# A nanobody against ribosomal protein S17, mutation by mutation

The surface this nanobody covers on 30S ribosomal protein S17 from Candidatus Carsonella is mostly beta strand, mixing hydrophobic and basic side chains, with a short helical stretch near the C-terminus.

Target sequence: MNNLYGRVIKKNKKKIIVIIKKNFILPVYKKKIFYYSKVSVYDMYNESNLGDLILIKKTRPLSKTTFWILSKIIEKIRLI

Starting nanobody: QVQLVETGGGLVQPGGSLRLSCTASGFTVKDYEMNWVRQAPGKGLEWLSSIFSDYDLRLYADSVKGRFTISRDNAKNTLYLQMNSLQPDDTAVYFCAKASDPYYFSKMAYWGQGTQVTVSS

Predicted structure:
Amino acid sequence: MNNLYGRVIKKNKKKIIVIIKKNFILPVYKKKIFYYSKVSVYDMYNESNLGDLILIKKTRPLSKTTFWILSKIIEKIRLI
Amino acid sequence: QVQLVETGGGLVQPGGSLRLSCTASGFTVKDYEMNWVRQAPGKGLEWLSSIFSDYDLRLYADSVKGRFTISRDNAKNTLYLQMNSLQPDDTAVYFCAKASDPYYFSKMAYWGQGTQVTVSS
């Protein structure tokens, strides 16, 4: 699946840093191991803010460091 | 039932320090992504810091990095925010918030009532 959930942790206009959670499976025990990764994401319409929950999509390289685009904002930070 | 109660706010002079507490009930703090978020007068919400259940990962917004420290006390089921070098721009209501899913990124589903921090001379 090319889409991942992540949280916006840094923003400089349309270039954002998103924390994502990845996994791999240990073959012997069929156990998932989770780890976190920070990725650069392009926010084409400057829609996101710090702390937003978003979907990101892998894309062709947009720069040496940017391989992801903002696909959808799932939740803006808000009070209930 | 999930409940979050923030305490520790108050009036402090510029350069001062405060420690905020967020006491949780109805769930175990160490199992979830926990967040601190603030709202300054007349402004929107600003995410400040997260602590994750896995690997003790802690993240900070650039505006507070180096001055604020998120932590938790599992025995007291309590989340903390240590705030140092406070400035007038830090004046806000501070909220703790719990993400809904213990394993995956999810919305901040539960919020406390907030605690007021005022930084003025």

All structures and outcomes here are computed from predicted complexes, not measured. Numbering is sequential along each chain and follows no antibody scheme. Each design is made from, and compared with, the best one so far, called the reference.

## The strand face around target Arg7

Design 1 introduces L59E, K107I and M108D, which together are predicted to impair binding. In the reference, binder Leu59 rests on target Ile9 and Ile19, Lys107 on target Glu75, and Met108 on target Arg7 and Ile77. The mutant cannot be placed reliably, so its contacts are unknown. Putting carboxylates where hydrophobic side chains pack may be costly, because charges must shed water to be buried.

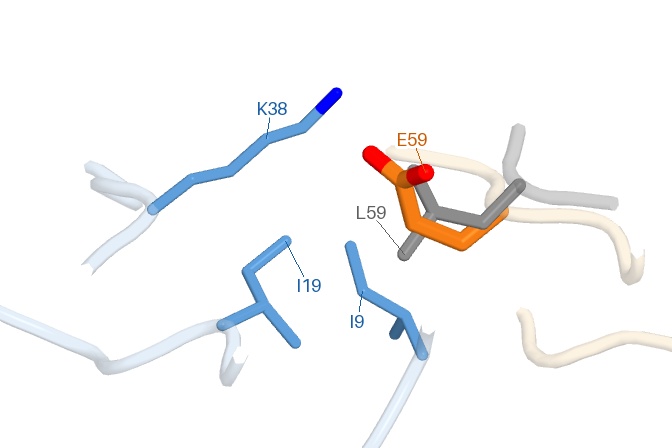
L59E beside target Ile9, Ile19 and Lys38, with the old side chain gray, the new one orange and target residues blue. These views use one predicted model apiece and draw its polar contacts as dashes; the discussion ignores those that don't recur across predictions.

Design 2, with E33Q, Y55D and F105Y, seems to diminish predicted affinity. Binder Glu33 normally forms a salt bridge with target Arg7, and Tyr55 lies against target Phe34 and Tyr36. Binder Phe105, in CDR3, covers a patch comprising target Tyr5 to Arg7, Ile19 to Lys21, and Tyr36. No dependable pose emerges, but neutralizing the salt bridge or burying a hydroxyl could each hurt.

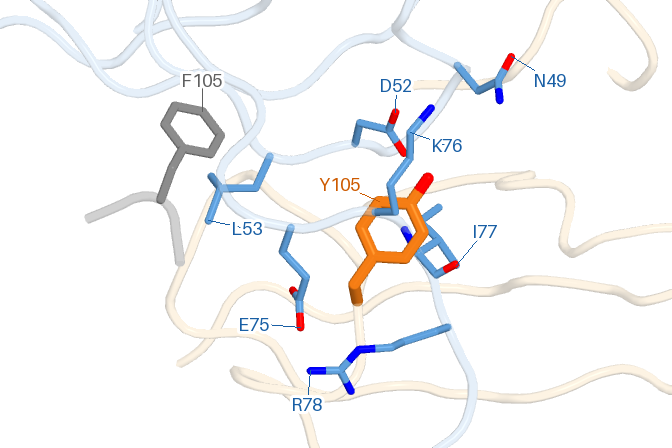
F105Y overlaid on the reference pose, with target Asp52, Leu53, Glu75 and Ile77.

Carrying Y103E and F105W, design 3 forms a modelled interaction weaker than that of the reference. Binder Tyr103 hydrogen-bonds to target Lys21 through its backbone, which glutamate could in principle also do. Tryptophan may be too bulky for the Phe105 site, although the mutant's placement is too uncertain to show this.

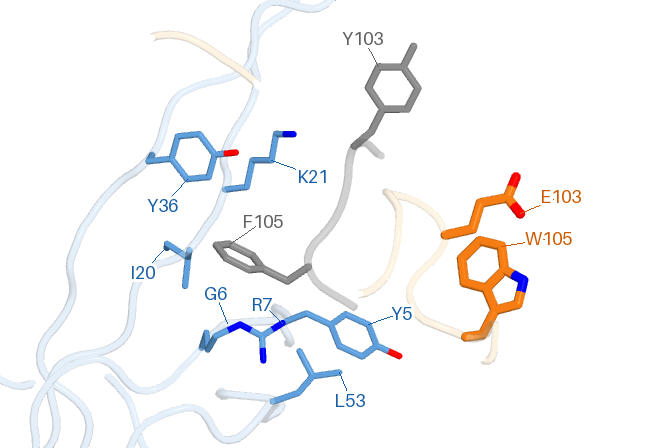
F105W and Y103E overlaid on the reference pose, with target Arg7, Ile20, Lys21 and Tyr36.

Modelling suggests that design 4, with E33Q and Y104P, loses affinity. Glutamine cannot form a salt bridge with target Arg7, while proline removes the ring that binder Tyr104 lays on target Phe34 and constrains the CDR3 backbone. Either could matter, and there is no trustworthy complex to inspect.

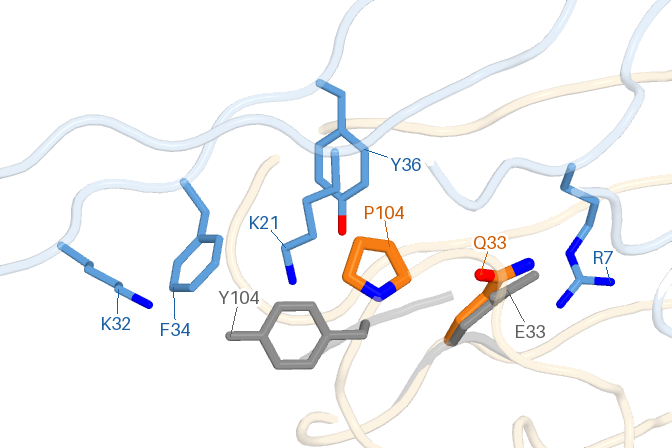
Y104P and E33Q overlaid on the reference pose, with target Arg7, Lys21 and Phe34.

## CDR2 and CDR3 around target Tyr36

Following Y55D, L57I and F105Y in design 5, predicted affinity decreases relative to the reference. All three original side chains touch target Tyr36, so its surroundings change from several sides at once. The new contacts are unresolved. As in design 2, the added hydroxyl at binder position 105 may lack a partner.

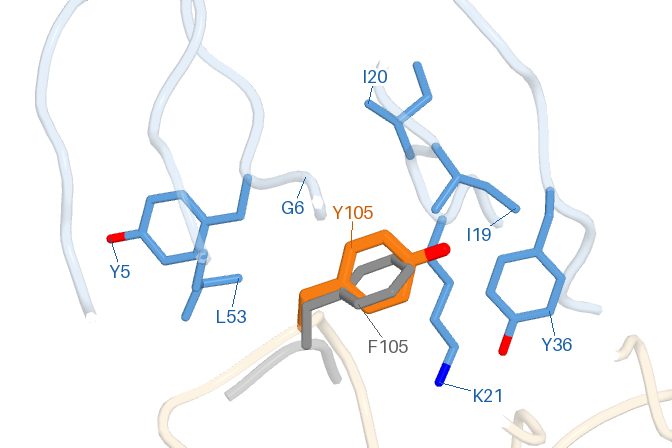
F105Y with target Tyr5, Ile19, Lys21 and Tyr36.

When introduced together in design 6, E33G, Y103T and F105P impair computed binding. Glycine deletes the charge facing target Arg7, threonine branches beside the backbone that bonds to target Lys21, and proline offers the strands much less surface than phenylalanine. Such losses plausibly explain why the model settles on no clear arrangement. The starting nanobody remains the reference.

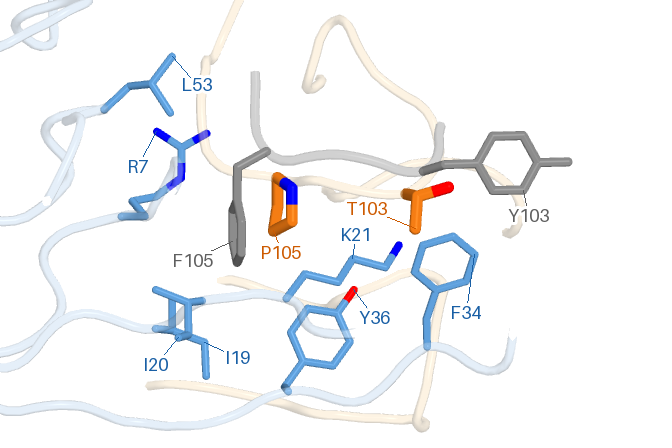
F105P and Y103T overlaid on the reference pose, with target Arg7, Ile19, Lys21 and Tyr36.

Design 7 combines F52L, Y55W and F105I, which seem to enhance predicted affinity greatly. In CDR2, Leu52 meets target Tyr36 as the phenylalanine did. Binder Trp55 keeps the hydrogen bond to the backbone of target Phe34 but gives up the packing against Phe34 and Tyr36. Binder Ile105 still covers target Gly6, Arg7 and Ile19 to Lys21, without reaching Tyr5 or Tyr36.

These contacts do not explain the gain. A smaller residue at binder position 52 might let CDR2 sit more comfortably, but no mutation is isolated. All three carry forward into the new reference.

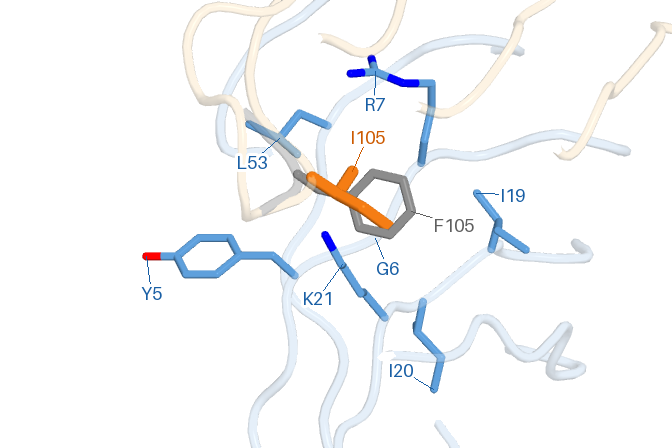
F105I with target Gly6, Arg7, Ile19, Ile20 and Lys21.

Carrying W55D and I105F, design 8 forms a predicted interaction stronger than that of design 7. The restored binder Phe105 reaches target Tyr36 again, whereas Asp55 makes no lasting contact. Elsewhere, binder Lys107 picks up target Ile74, and binder Trp111 leaves target Ile77.

The flat ring may fill its site better than isoleucine, and aspartate may suit an exposed spot near a basic protein, but their contributions cannot be separated. The hydrogen bond from binder position 55 appears dispensable. Design 8 becomes the reference, differing from the start by F52L and Y55D.

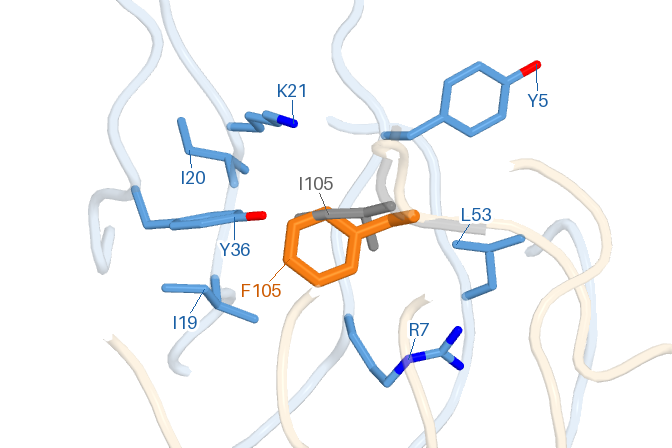
I105F with target Arg7, Ile19, Ile20, Lys21 and Tyr36.

## The polar contacts at target Arg7 and Glu75

Following F105I and S106D in design 9, computed affinity decreases sharply, and no credible pose remains. In the reference, binder Ser106 hydrogen-bonds through its backbone to target Arg7. Since Ile105 is compatible with the complex in design 7, suspicion falls on Asp106 or the combination. An acid near an arginine need not help if it disturbs a backbone pairing.

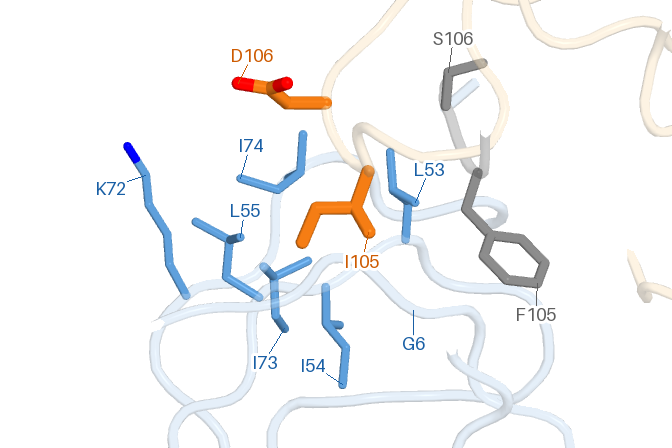
F105I and S106D overlaid on the reference pose, with target Gly6, Leu53 and Ile74.

Design 10 introduces E33D and N35E into CDR1 and is predicted to impair binding severely. Binder Glu33 both lies along target Arg7 and pairs with its charge, while binder Asn35 only grazes it. The mutant's geometry is uncertain, but aspartate, one methylene shorter, may fall short of the arginine, and Glu35 may crowd in another negative charge.

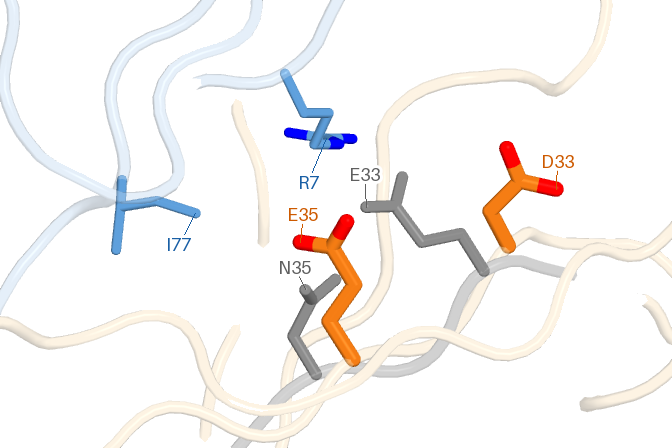
E33D and N35E with target Arg7 and Ile77.

In design 11, E33R and K107G seem to diminish modelled affinity greatly. Binder Arg33 would put a positive charge opposite target Arg7, and Gly107 has no side chain to rest on target Ile74 and Glu75. Repulsion and lost packing are reasonable inferences, though no reliable structure backs them.

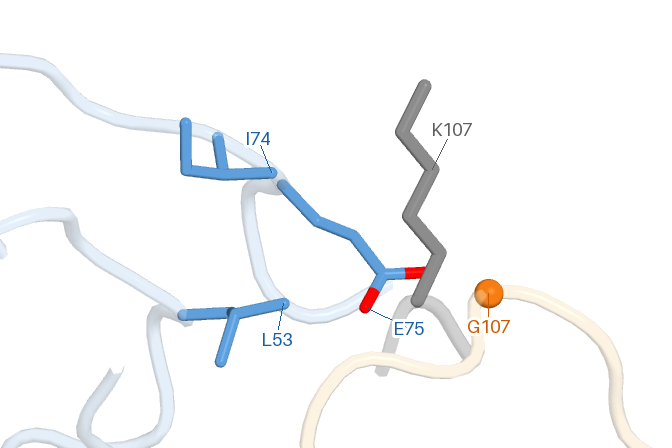
K107G with target Leu53, Ile74 and Glu75.

Carrying E33D, L59D and K107M, design 12 is expected to interact far more weakly than the reference. The acid facing target Arg7 is shortened, a charge replaces the leucine on target Ile9 and Ile19, and the positive charge beside target Glu75 disappears. Each could reduce complementarity, and the model cannot say where this binder sits.

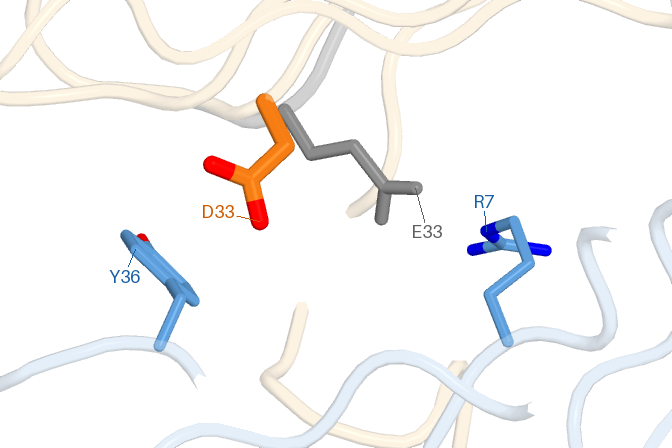
E33D overlaid on the reference pose, with target Arg7 and Tyr36.

Modelling suggests that, upon E33Q, F105Y and S106D, design 13 loses much of its affinity. All three original residues engage target Arg7, through a salt bridge, packing and a backbone hydrogen bond respectively. Altering them together may undo that cluster, although the replacement contacts cannot be read.

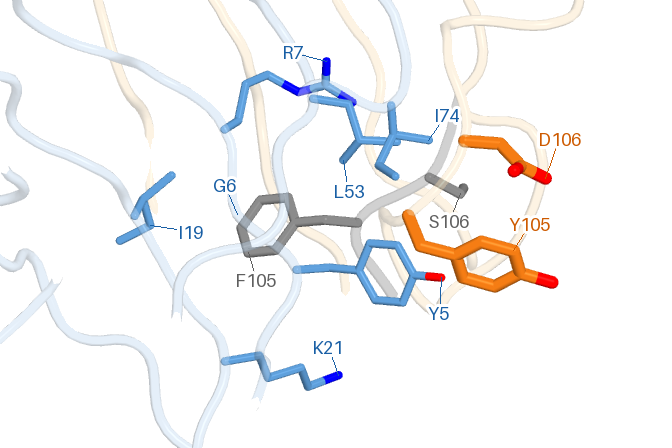
F105Y and S106D overlaid on the reference pose, with target Tyr5, Arg7, Ile19 and Lys21.

## CDR2 and the neighbouring loops

Following D54T and F105H in design 14, predicted affinity falls far below the reference. Binder Asp54 leans on target Tyr36, which also borders the Phe105 site. Histidine is smaller and more polar than phenylalanine, so it may suit target Ile19 and Ile20 poorly. The pose is undetermined, and Thr54 could share the blame.

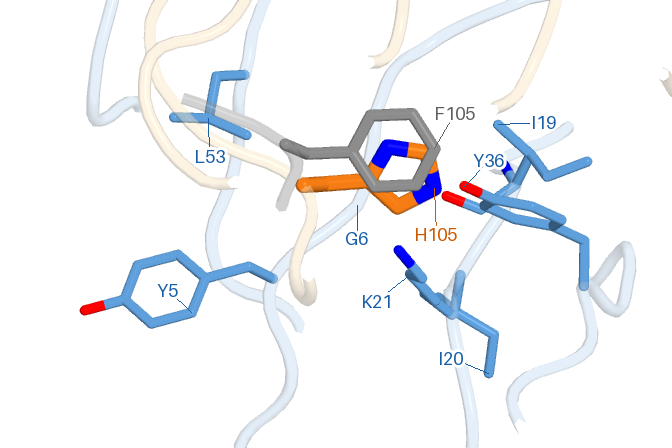
F105H with target Ile19, Ile20, Lys21 and Tyr36.

When introduced in design 15, S53N and S106R strongly impair predicted binding. Binder Ser53 only brushes target Lys21 and Tyr36, while Arg106 would bring bulk and positive charge beside the backbone bond to target Arg7. No convincing complex results. With aspartate also appearing only in weaker designs, binder position 106 may prefer something small and neutral.

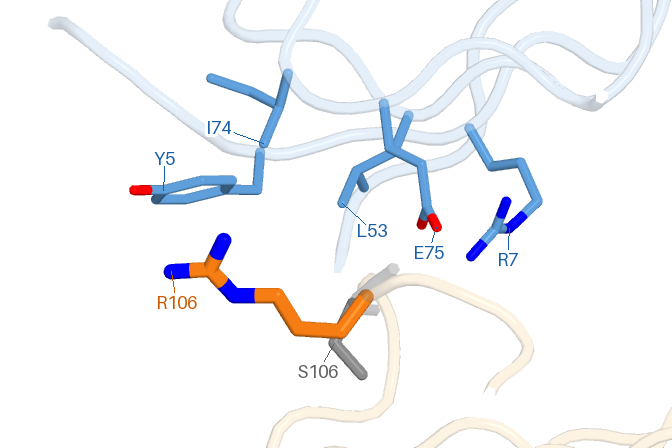
S106R with target Tyr5, Arg7, Leu53 and Glu75.

Design 16, with K30S, L52F and D55G, seems to diminish computed affinity substantially. Neither Lys30 nor Asp55 of the binder holds a steady contact in the reference, whereas Leu52 sits against target Tyr36. The mutant has no well-defined placement. The returning ring may fit poorly, or glycine may loosen CDR2.

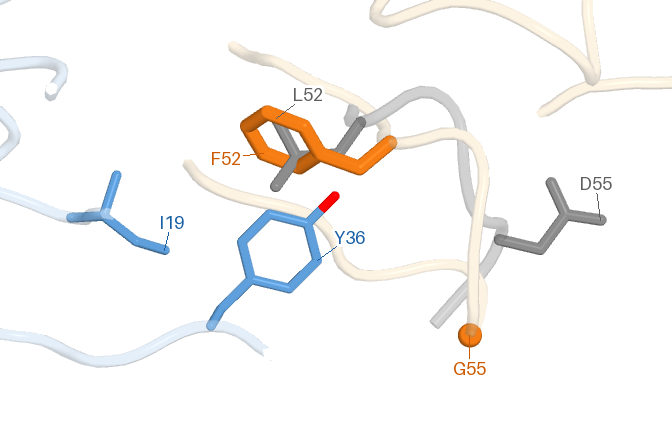
L52F and D55G with target Ile19 and Tyr36.

Carrying just K30S and L52F, design 17 forms a modelled interaction far weaker than that of the reference, so the glycine is not needed for a large loss. This time the contacts are readable: binder Phe52 touches target Tyr36, and Ser30, like the lysine, has no steady partner. Binder Glu33, however, loses its packing against target Arg7, and Phe105 loses target Gly6.

The larger ring may nudge neighbouring loops out of position, which would also fit design 7. An indirect effect of K30S cannot be excluded.

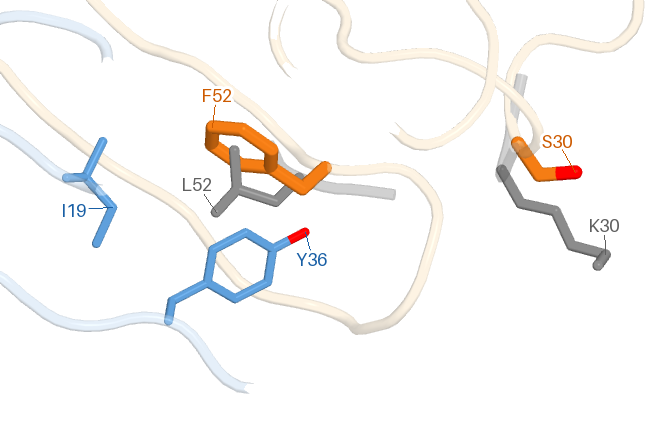
L52F and K30S with target Ile19 and Tyr36.

## The interface as a whole

The best overall is design 8, which carries F52L and Y55D and is predicted to bind far better than the starting nanobody. Confidence in its modelled interface is moderate.

Final sequence: QVQLVETGGGLVQPGGSLRLSCTASGFTVKDYEMNWVRQAPGKGLEWLSSILSDDDLRLYADSVKGRFTISRDNAKNTLYLQMNSLQPDDTAVYFCAKASDPYYFSKMAYWGQGTQVTVSS

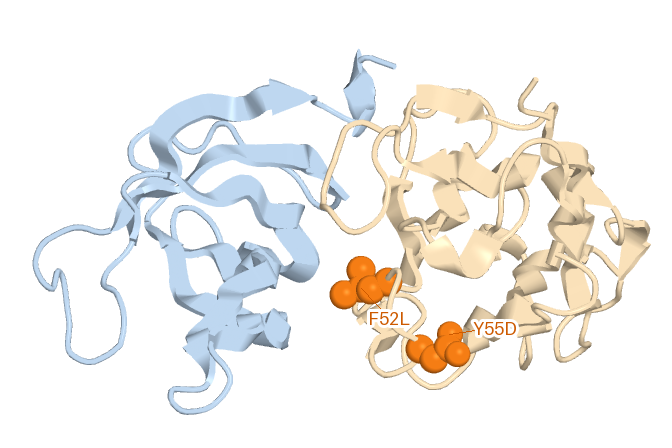
The final complex, with the target pale blue, the binder pale orange, and the F52L and Y55D side chains as orange spheres.

Because every design changes several residues, these preferences are inferences. The predictions favor a binder organized around target Arg7, with glutamate at binder position 33 for charge and reach, serine at 106 making the backbone bond, and a hydrophobic side chain at 105 covering the adjacent strands. Phenylalanine fills that last role in the best design, and isoleucine can be accommodated.

Around this center, they favor leucine over phenylalanine at binder position 52 against target Tyr36, Leu59 on target Ile9 and Ile19, and the long Lys107 and Met108 side chains along target Ile74, Glu75 and Ile77. Binder position 55 needs no direct contact. The framework, never varied here, adds hydrophobic packing through Leu45, Trp47 and Trp111, and a salt bridge from Asp62 to target Lys10.

On the binder, the predictions argue against shortening, neutralizing or reversing Glu33, placing acids at 59 or 108, putting either charge at 106, introducing proline at 104 or 105, and using a larger or more polar ring at 105.